# Recognizing a helical surface of FlgC

The target is FlgC, a rod protein of the flagellar basal body, from an unclassified Caulobacter.

Target sequence: MSKIGHGDGGGAAIAASALRAQQGRMRVIAENMANANSTGSTPGAEPYRRQIPVFEVKDLGEGQGVEMSRVRPDPSPFPKAYEPGHPAADAAGYVLTPNVNGLAEGLDMKQAMRAYEANLNVLENLDAMEKSTLSLLDKT

Starting minibinder, 63 residues: MEELIEQAKEEYKKYIKKYSPELSLTIAVIILFKLAFENNVEFTKEEIKEIDEAAEEIVEEFN

In silico complex, binder last:
Amino acid sequence: MSKIGHGDGGGAAIAASALRAQQGRMRVIAENMANANSTGSTPGAEPYRRQIPVFEVKDLGEGQGVEMSRVRPDPSPFPKAYEPGHPAADAAGYVLTPNVNGLAEGLDMKQAMRAYEANLNVLENLDAMEKSTLSLLDKT
Amino acid sequence: MEELIEQAKEEYKKYIKKYSPELSLTIAVIILFKLAFENNVEFTKEEIKEIDEAAEEIVEEFN
């Protein structure tokens, strides 16, 4: 049984927490994209509202990491589209549509991907340092 | 989706048996989201569920 495992150090736990947070961020973005056209089904009904991830410090015991603790609704107003035959159209013929901007979500996804790669690089560097340390132990 | 899963397995090879099961699953999920986005897959609730299931299968297969 190995006495020294990957991810046992405080730095690795911090980087792992960041990776889990980035996964959560990507999931929220994907859900927003999946609902970019999710209108209500009755006159004047609210459509899907964009969700925003909230990140908070997480005490890992050996240091402070991050977690996506919750999502909060985006308070920005719903755009209106003129579609008088739509089931959710109000008396004036307008439908409330999600406050999701596909271009903005796409940019957020690219940023999450870059943050993911940065955190993976941290883990890979820590793994390389651990192997170097173990090599010294083998010589002794 | 099957094409993306095979690509994800190829990218996942770098991480085989390197990390805990939980972290390995996180990495697999991220790879699938990345590849789906890069290949202009439209995300739906069904697609997101399929990504989760595929990630579990990848980790089970290789770790």

The site is a helical surface where the target's Leu19, Met26, Ala30, Met33, Met109, Met113, Tyr116 and Leu120 lie among charged residues such as Arg20 and Arg27. The binder meets it mainly with the second of three helices. All structures and binding outcomes here are computational predictions, not measurements.

Each candidate mutates the working design, the best binder so far, and is compared with it.

## 1. Positions 33 and 37

Phe33→Tyr and Phe37→Val, both in helix 2, rank worse. Tyr33 keeps the old contacts with target Met26, Arg27 and Ala30. Valine still reaches target Met109 and Met113 but loses Met33, Gly106 and Lys110, making the missing ring the likelier cause.

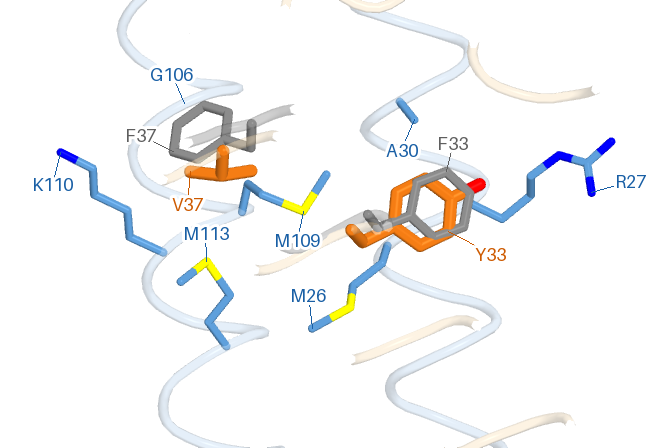
Phe33→Tyr and Phe37→Val near target Met26, Arg27 and Met109, with old side chains gray, new ones orange and target residues blue. In every panel, a dashed line is a polar contact in that particular model; a bond that most other predictions lack is treated as absent in the text.

## 2. Positions 18 and 33

Lys18→Asn in helix 1 and Phe33→Thr leave the ranking about level, and neither is kept. Position 18 remains peripheral. Thr33 trades target Arg27 and Ala30 for Met109, while binder Ile48 picks up Arg27, perhaps compensating.

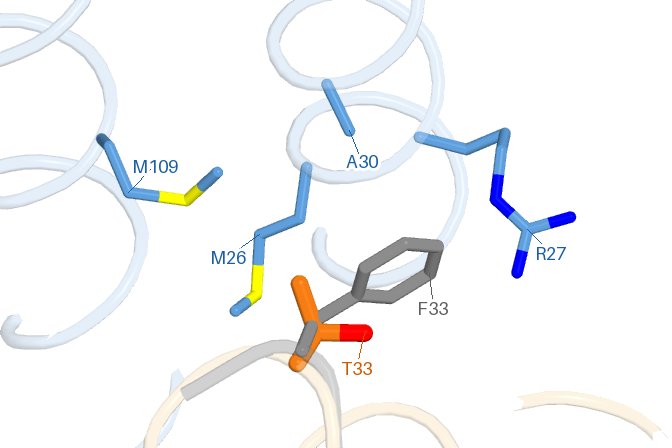
Phe33→Thr beside target Met26, Arg27, Ala30 and Met109.

## 3. Positions 15 and 37

With Tyr15→Lys in helix 1 and Phe37→Val, a weaker binder is expected. Lys15 still lies against target Leu120, but Val37 again gives up Met33, Gly106 and Lys110. The repetition suggests that valine underfills this methionine-rich patch.

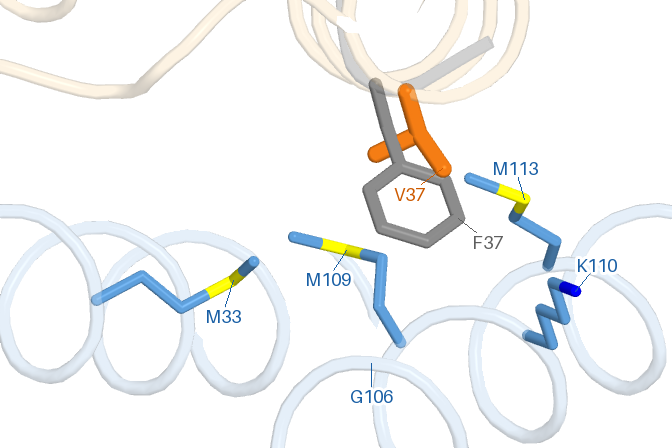
Phe37→Val among target Met33, Met109 and Met113.

## 4. Positions 31 and 43

Ile31→Leu in helix 2 and Phe43→Ile in the following loop rank worse. Either residue at 31 only grazes target Tyr116. Ile43 retains target Ala30 but loses Met33 and Met109, whose flexible, sulfur-bearing side chains generally pack well against aromatic rings.

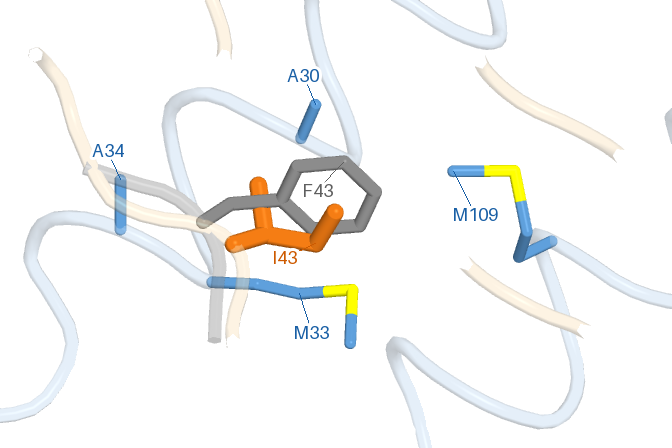
Phe43→Ile facing target Ala30, Met33 and Met109.

## 5. Positions 33 and 43

Phe33→Thr with Phe43→Gln ranks far worse. Gln43 holds only target Met33, losing Ala30 and Met109. Since Thr33 is tolerated in candidate 2, the polar amide in this nonpolar patch is the main suspect, though removing both rings may compound the cost.

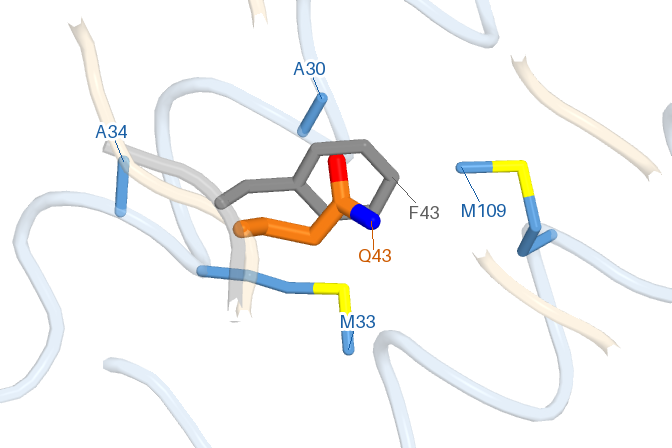
Phe43→Gln near target Ala30, Met33 and Met109.

## 6. Positions 29 and 31

Val29→Ser and Ile31→Leu, both in helix 2, make no real difference to the ranking and are set aside. Serine adds a hydrogen bond to target Gln23, which valine simply rests against. Leu31 remains marginal, and its apparent harmlessness points to Ile43 as the problem in candidate 4.

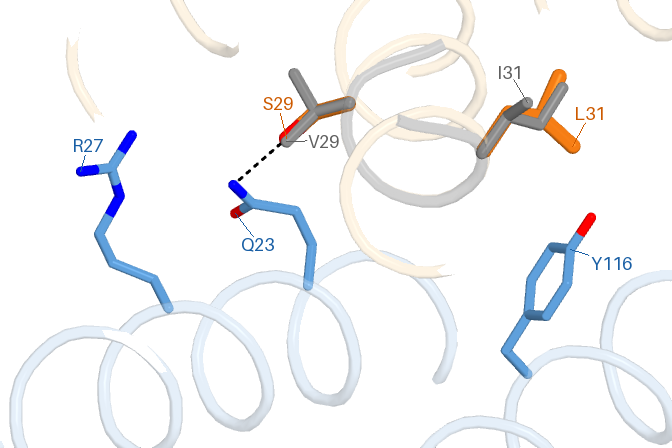
Val29→Ser and Ile31→Leu with target Gln23, Arg27 and Tyr116.

## 7. Positions 18, 29 and 37

Lys18→Arg, Val29→His and Phe37→Trp give a weaker predicted binder. Arg18 loses a faint contact with target Asp127, while His29 gains a hydrogen bond to Arg27. Trp37 covers most of phenylalanine's patch but misses target Lys110, so a bigger ring may fit less well.

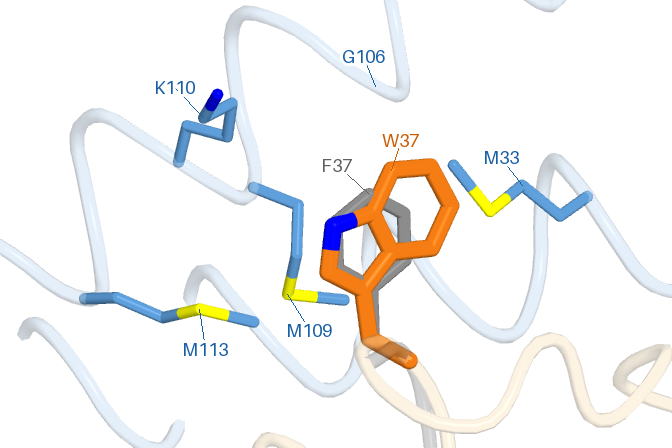
Phe37→Trp against target Met33, Met109, Lys110 and Met113.

## 8. Positions 26 and 33

Thr26→Phe and Phe33→Val, both in helix 2, rank far worse. The complex cannot be modelled with confidence, so the new contacts are unknown. Thr26 ordinarily nestles among target Leu19, Arg20 and Gln23, where a ring might be too bulky.

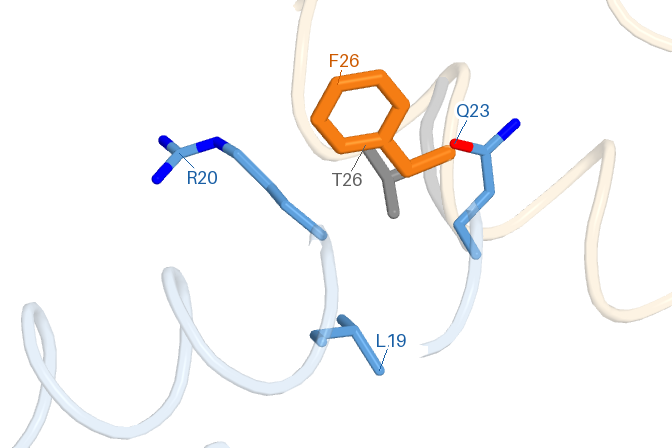
Thr26→Phe with target Leu19, Arg20 and Gln23.

## 9. Positions 29, 31 and 37

The combination of Val29→Ala, Ile31→Val and Phe37→Trp ranks worse. Ala29 preserves contact with target Gln23, and Val31 still brushes Tyr116. Trp37 again misses target Lys110, supporting the inference that phenylalanine's shape matters as well as its size.

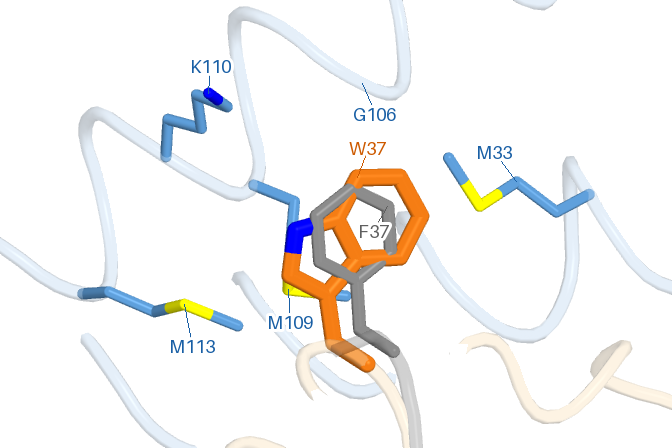
Phe37→Trp beside target Gly106, Met109, Lys110 and Met113.

## 10. Positions 15, 30 and 33

Tyr15→Lys, Ile30→Tyr and Phe33→Val are expected to yield a much weaker binder. Lys15 leaves target Leu120. In helix 2, Tyr30 exchanges target Gln23 for Met113 and a hydrogen bond to Glu117, while Val33 abandons Met26, Arg27 and Ala30 for Met109. New polar contacts apparently cannot repay the displaced packing.

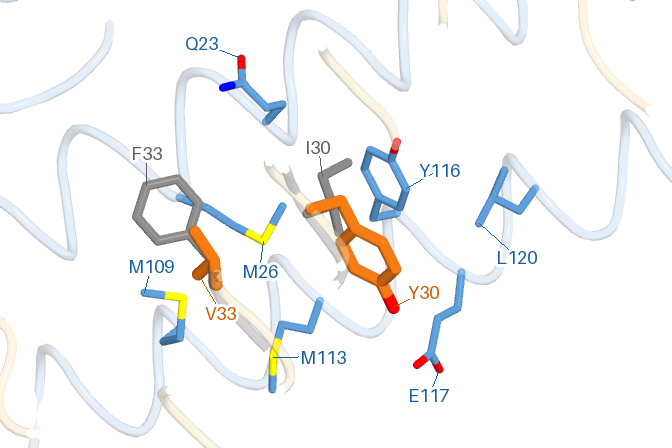
Ile30→Tyr and Phe33→Val near target Met26, Met109, Tyr116 and Glu117.

## 11. Positions 25, 30 and 31

Leu25→Phe, Ile30→Val and Ile31→Val, all in helix 2, rank worse. Phe25 only skims target Gln23 and Arg27, and Val31 loses its slight touch on Tyr116. Val30 keeps target Gln23, Met26 and Tyr116. It may fill that space less fully, but the contacts offer no clear explanation.

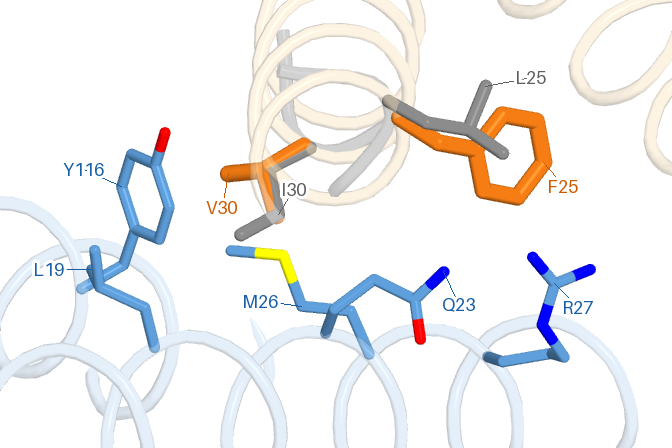
Ile30→Val and Leu25→Phe near target Gln23, Met26 and Tyr116.

## 12. Positions 14 and 26

Lys14→Asp in helix 1 and Thr26→Trp produce a candidate that ranks worse. Asp14 loses lysine's light contact with target Glu124 and brings a like charge near it. Trp26 keeps target Arg20 and Gln23 but loses Leu19. Either charge or bulk could be responsible.

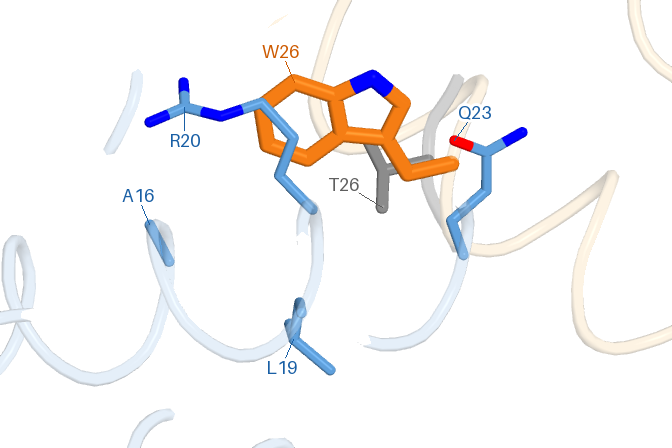
Thr26→Trp beside target Leu19, Arg20 and Gln23.

## 13. Positions 37 and 43

After Phe37→Met and Phe43→Arg, the ranking is far worse. Met37 retains only target Met33 and Met109, and charged Arg43 finds no stable partner. Stripping both rings from this nonpolar patch probably removes a major anchor.

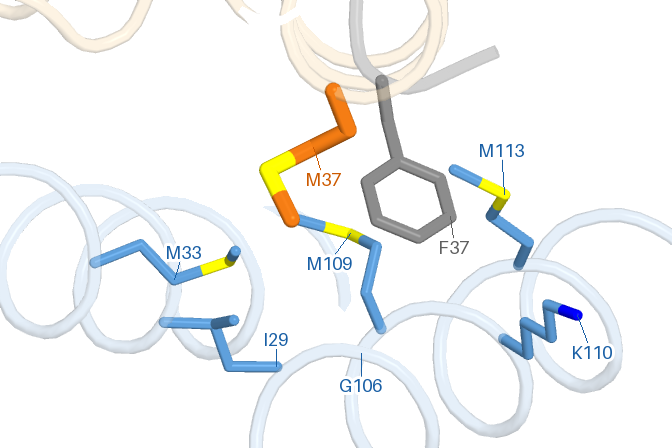
Phe37→Met among target Met33, Met109 and Met113.

## 14. Positions 15 and 31

Tyr15→Trp and Ile31→Lys rank better and enter the working design. Tyrosine lies on target Leu120, whereas the broader indole also covers Leu123 and Glu124. Lys31 stays at the fringe of target Tyr116. Binder Ile27 and Ile30 gain target Leu19, and the Phe43 backbone hydrogen-bonds to that of target Ala34. Tryptophan is the plausible contributor, though it is not tested alone.

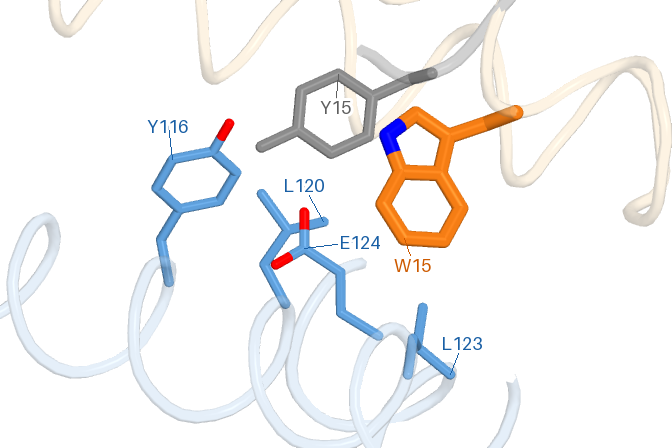
Tyr15→Trp over target Leu120, Leu123 and Glu124.

## 15. Positions 26 and 27

Thr26→Met and Ile27→Tyr, neighbors in helix 2, rank far worse. Methionine keeps threonine's partners, but Tyr27 holds target Leu120 while losing Leu19. Binder Leu23 also leaves target Ala16 and Leu19, and binder Lys18 loses a salt bridge to Asp127. The added bulk may pry this end of the interface apart.

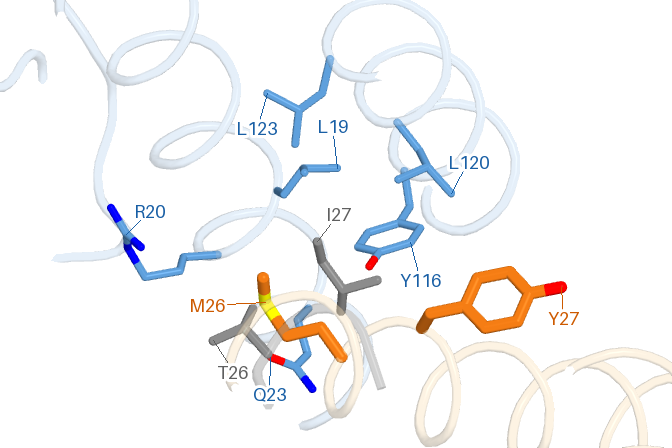
Thr26→Met and Ile27→Tyr near target Leu19, Gln23 and Leu120.

## 16. Positions 30 and 33

Ile30→Met with Phe33→Tyr is expected to be a stronger binder, and both are carried forward. Long, flexible Met30 keeps target Leu19, Gln23, Met26 and Tyr116 and adds Gln22. Tyr33 preserves phenylalanine's contacts. Binder Ile27 gains a backbone hydrogen bond to target Tyr116, while Val29 leaves Gln23. Methionine's reach may explain the gain, but tyrosine could share the credit.

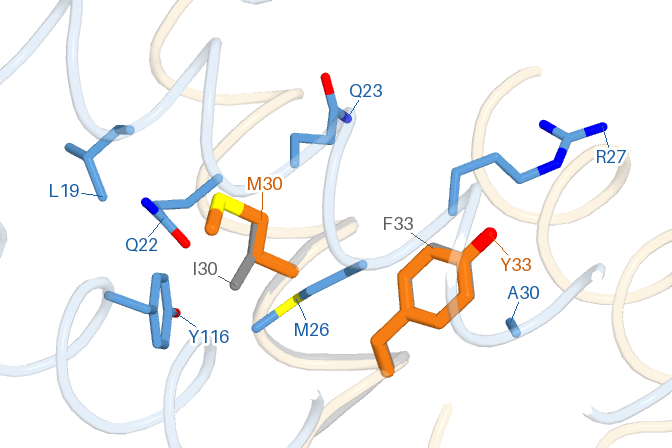
Ile30→Met and Phe33→Tyr with target Leu19, Gln22, Met26 and Tyr116.

## 17. Positions 20, 36 and 47

Ser20→Asp in the first loop, Ala36→Val in helix 2 and Glu47→Val in helix 3 rank better and are adopted. None of the old residues holds a steady target contact, nor does either valine. Asp20 just reaches target Arg20, possibly adding electrostatic attraction, while binder Leu23 loses target Leu19. The contacts do not account well for the improvement.

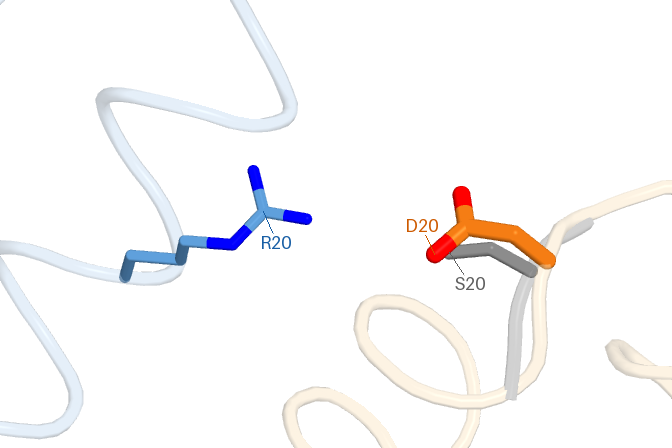
Ser20→Asp near target Arg20.

## What the target wants

Candidate 17, which also carries the mutations of candidates 14 and 16, is the best design. It ranks far better than the start, with a confidently predicted interface.

Final sequence: MEELIEQAKEEYKKWIKKYDPELSLTIAVMKLYKLVFENNVEFTKEVIKEIDEAAEEIVEEFN

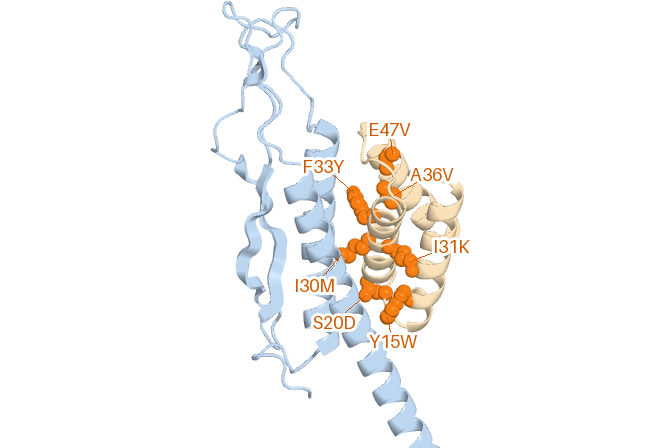
The final complex, with target pale blue, binder pale orange and side chains that differ from the start as orange spheres.

The predictions favor phenylalanine at binder positions 37 and 43, against the patch around target Met33 and Met109. Every candidate replacing either ranks worse, although always with other mutations present. They also favor a broad ring at 15 over target Leu120 and Leu123, and a flexible nonpolar chain at 30 between target Leu19, Met26 and Tyr116. Tyrosine suits position 33, where threonine can be tolerated but valine appears only in much poorer candidates. Positions 29 and 31 seem more permissive.

Around this core, the modelled salt bridges call for complementary charges: binder Lys14 meets target Glu124, Lys18 meets Asp127 and Glu130, Glu22 meets Arg20, Lys34 meets Glu117, and Asp52 meets Arg27.

The predictions argue against enlarging binder Thr26 or Ile27 beside target Leu19, placing polar side chains at 43, or trading nonpolar packing for an extra hydrogen bond.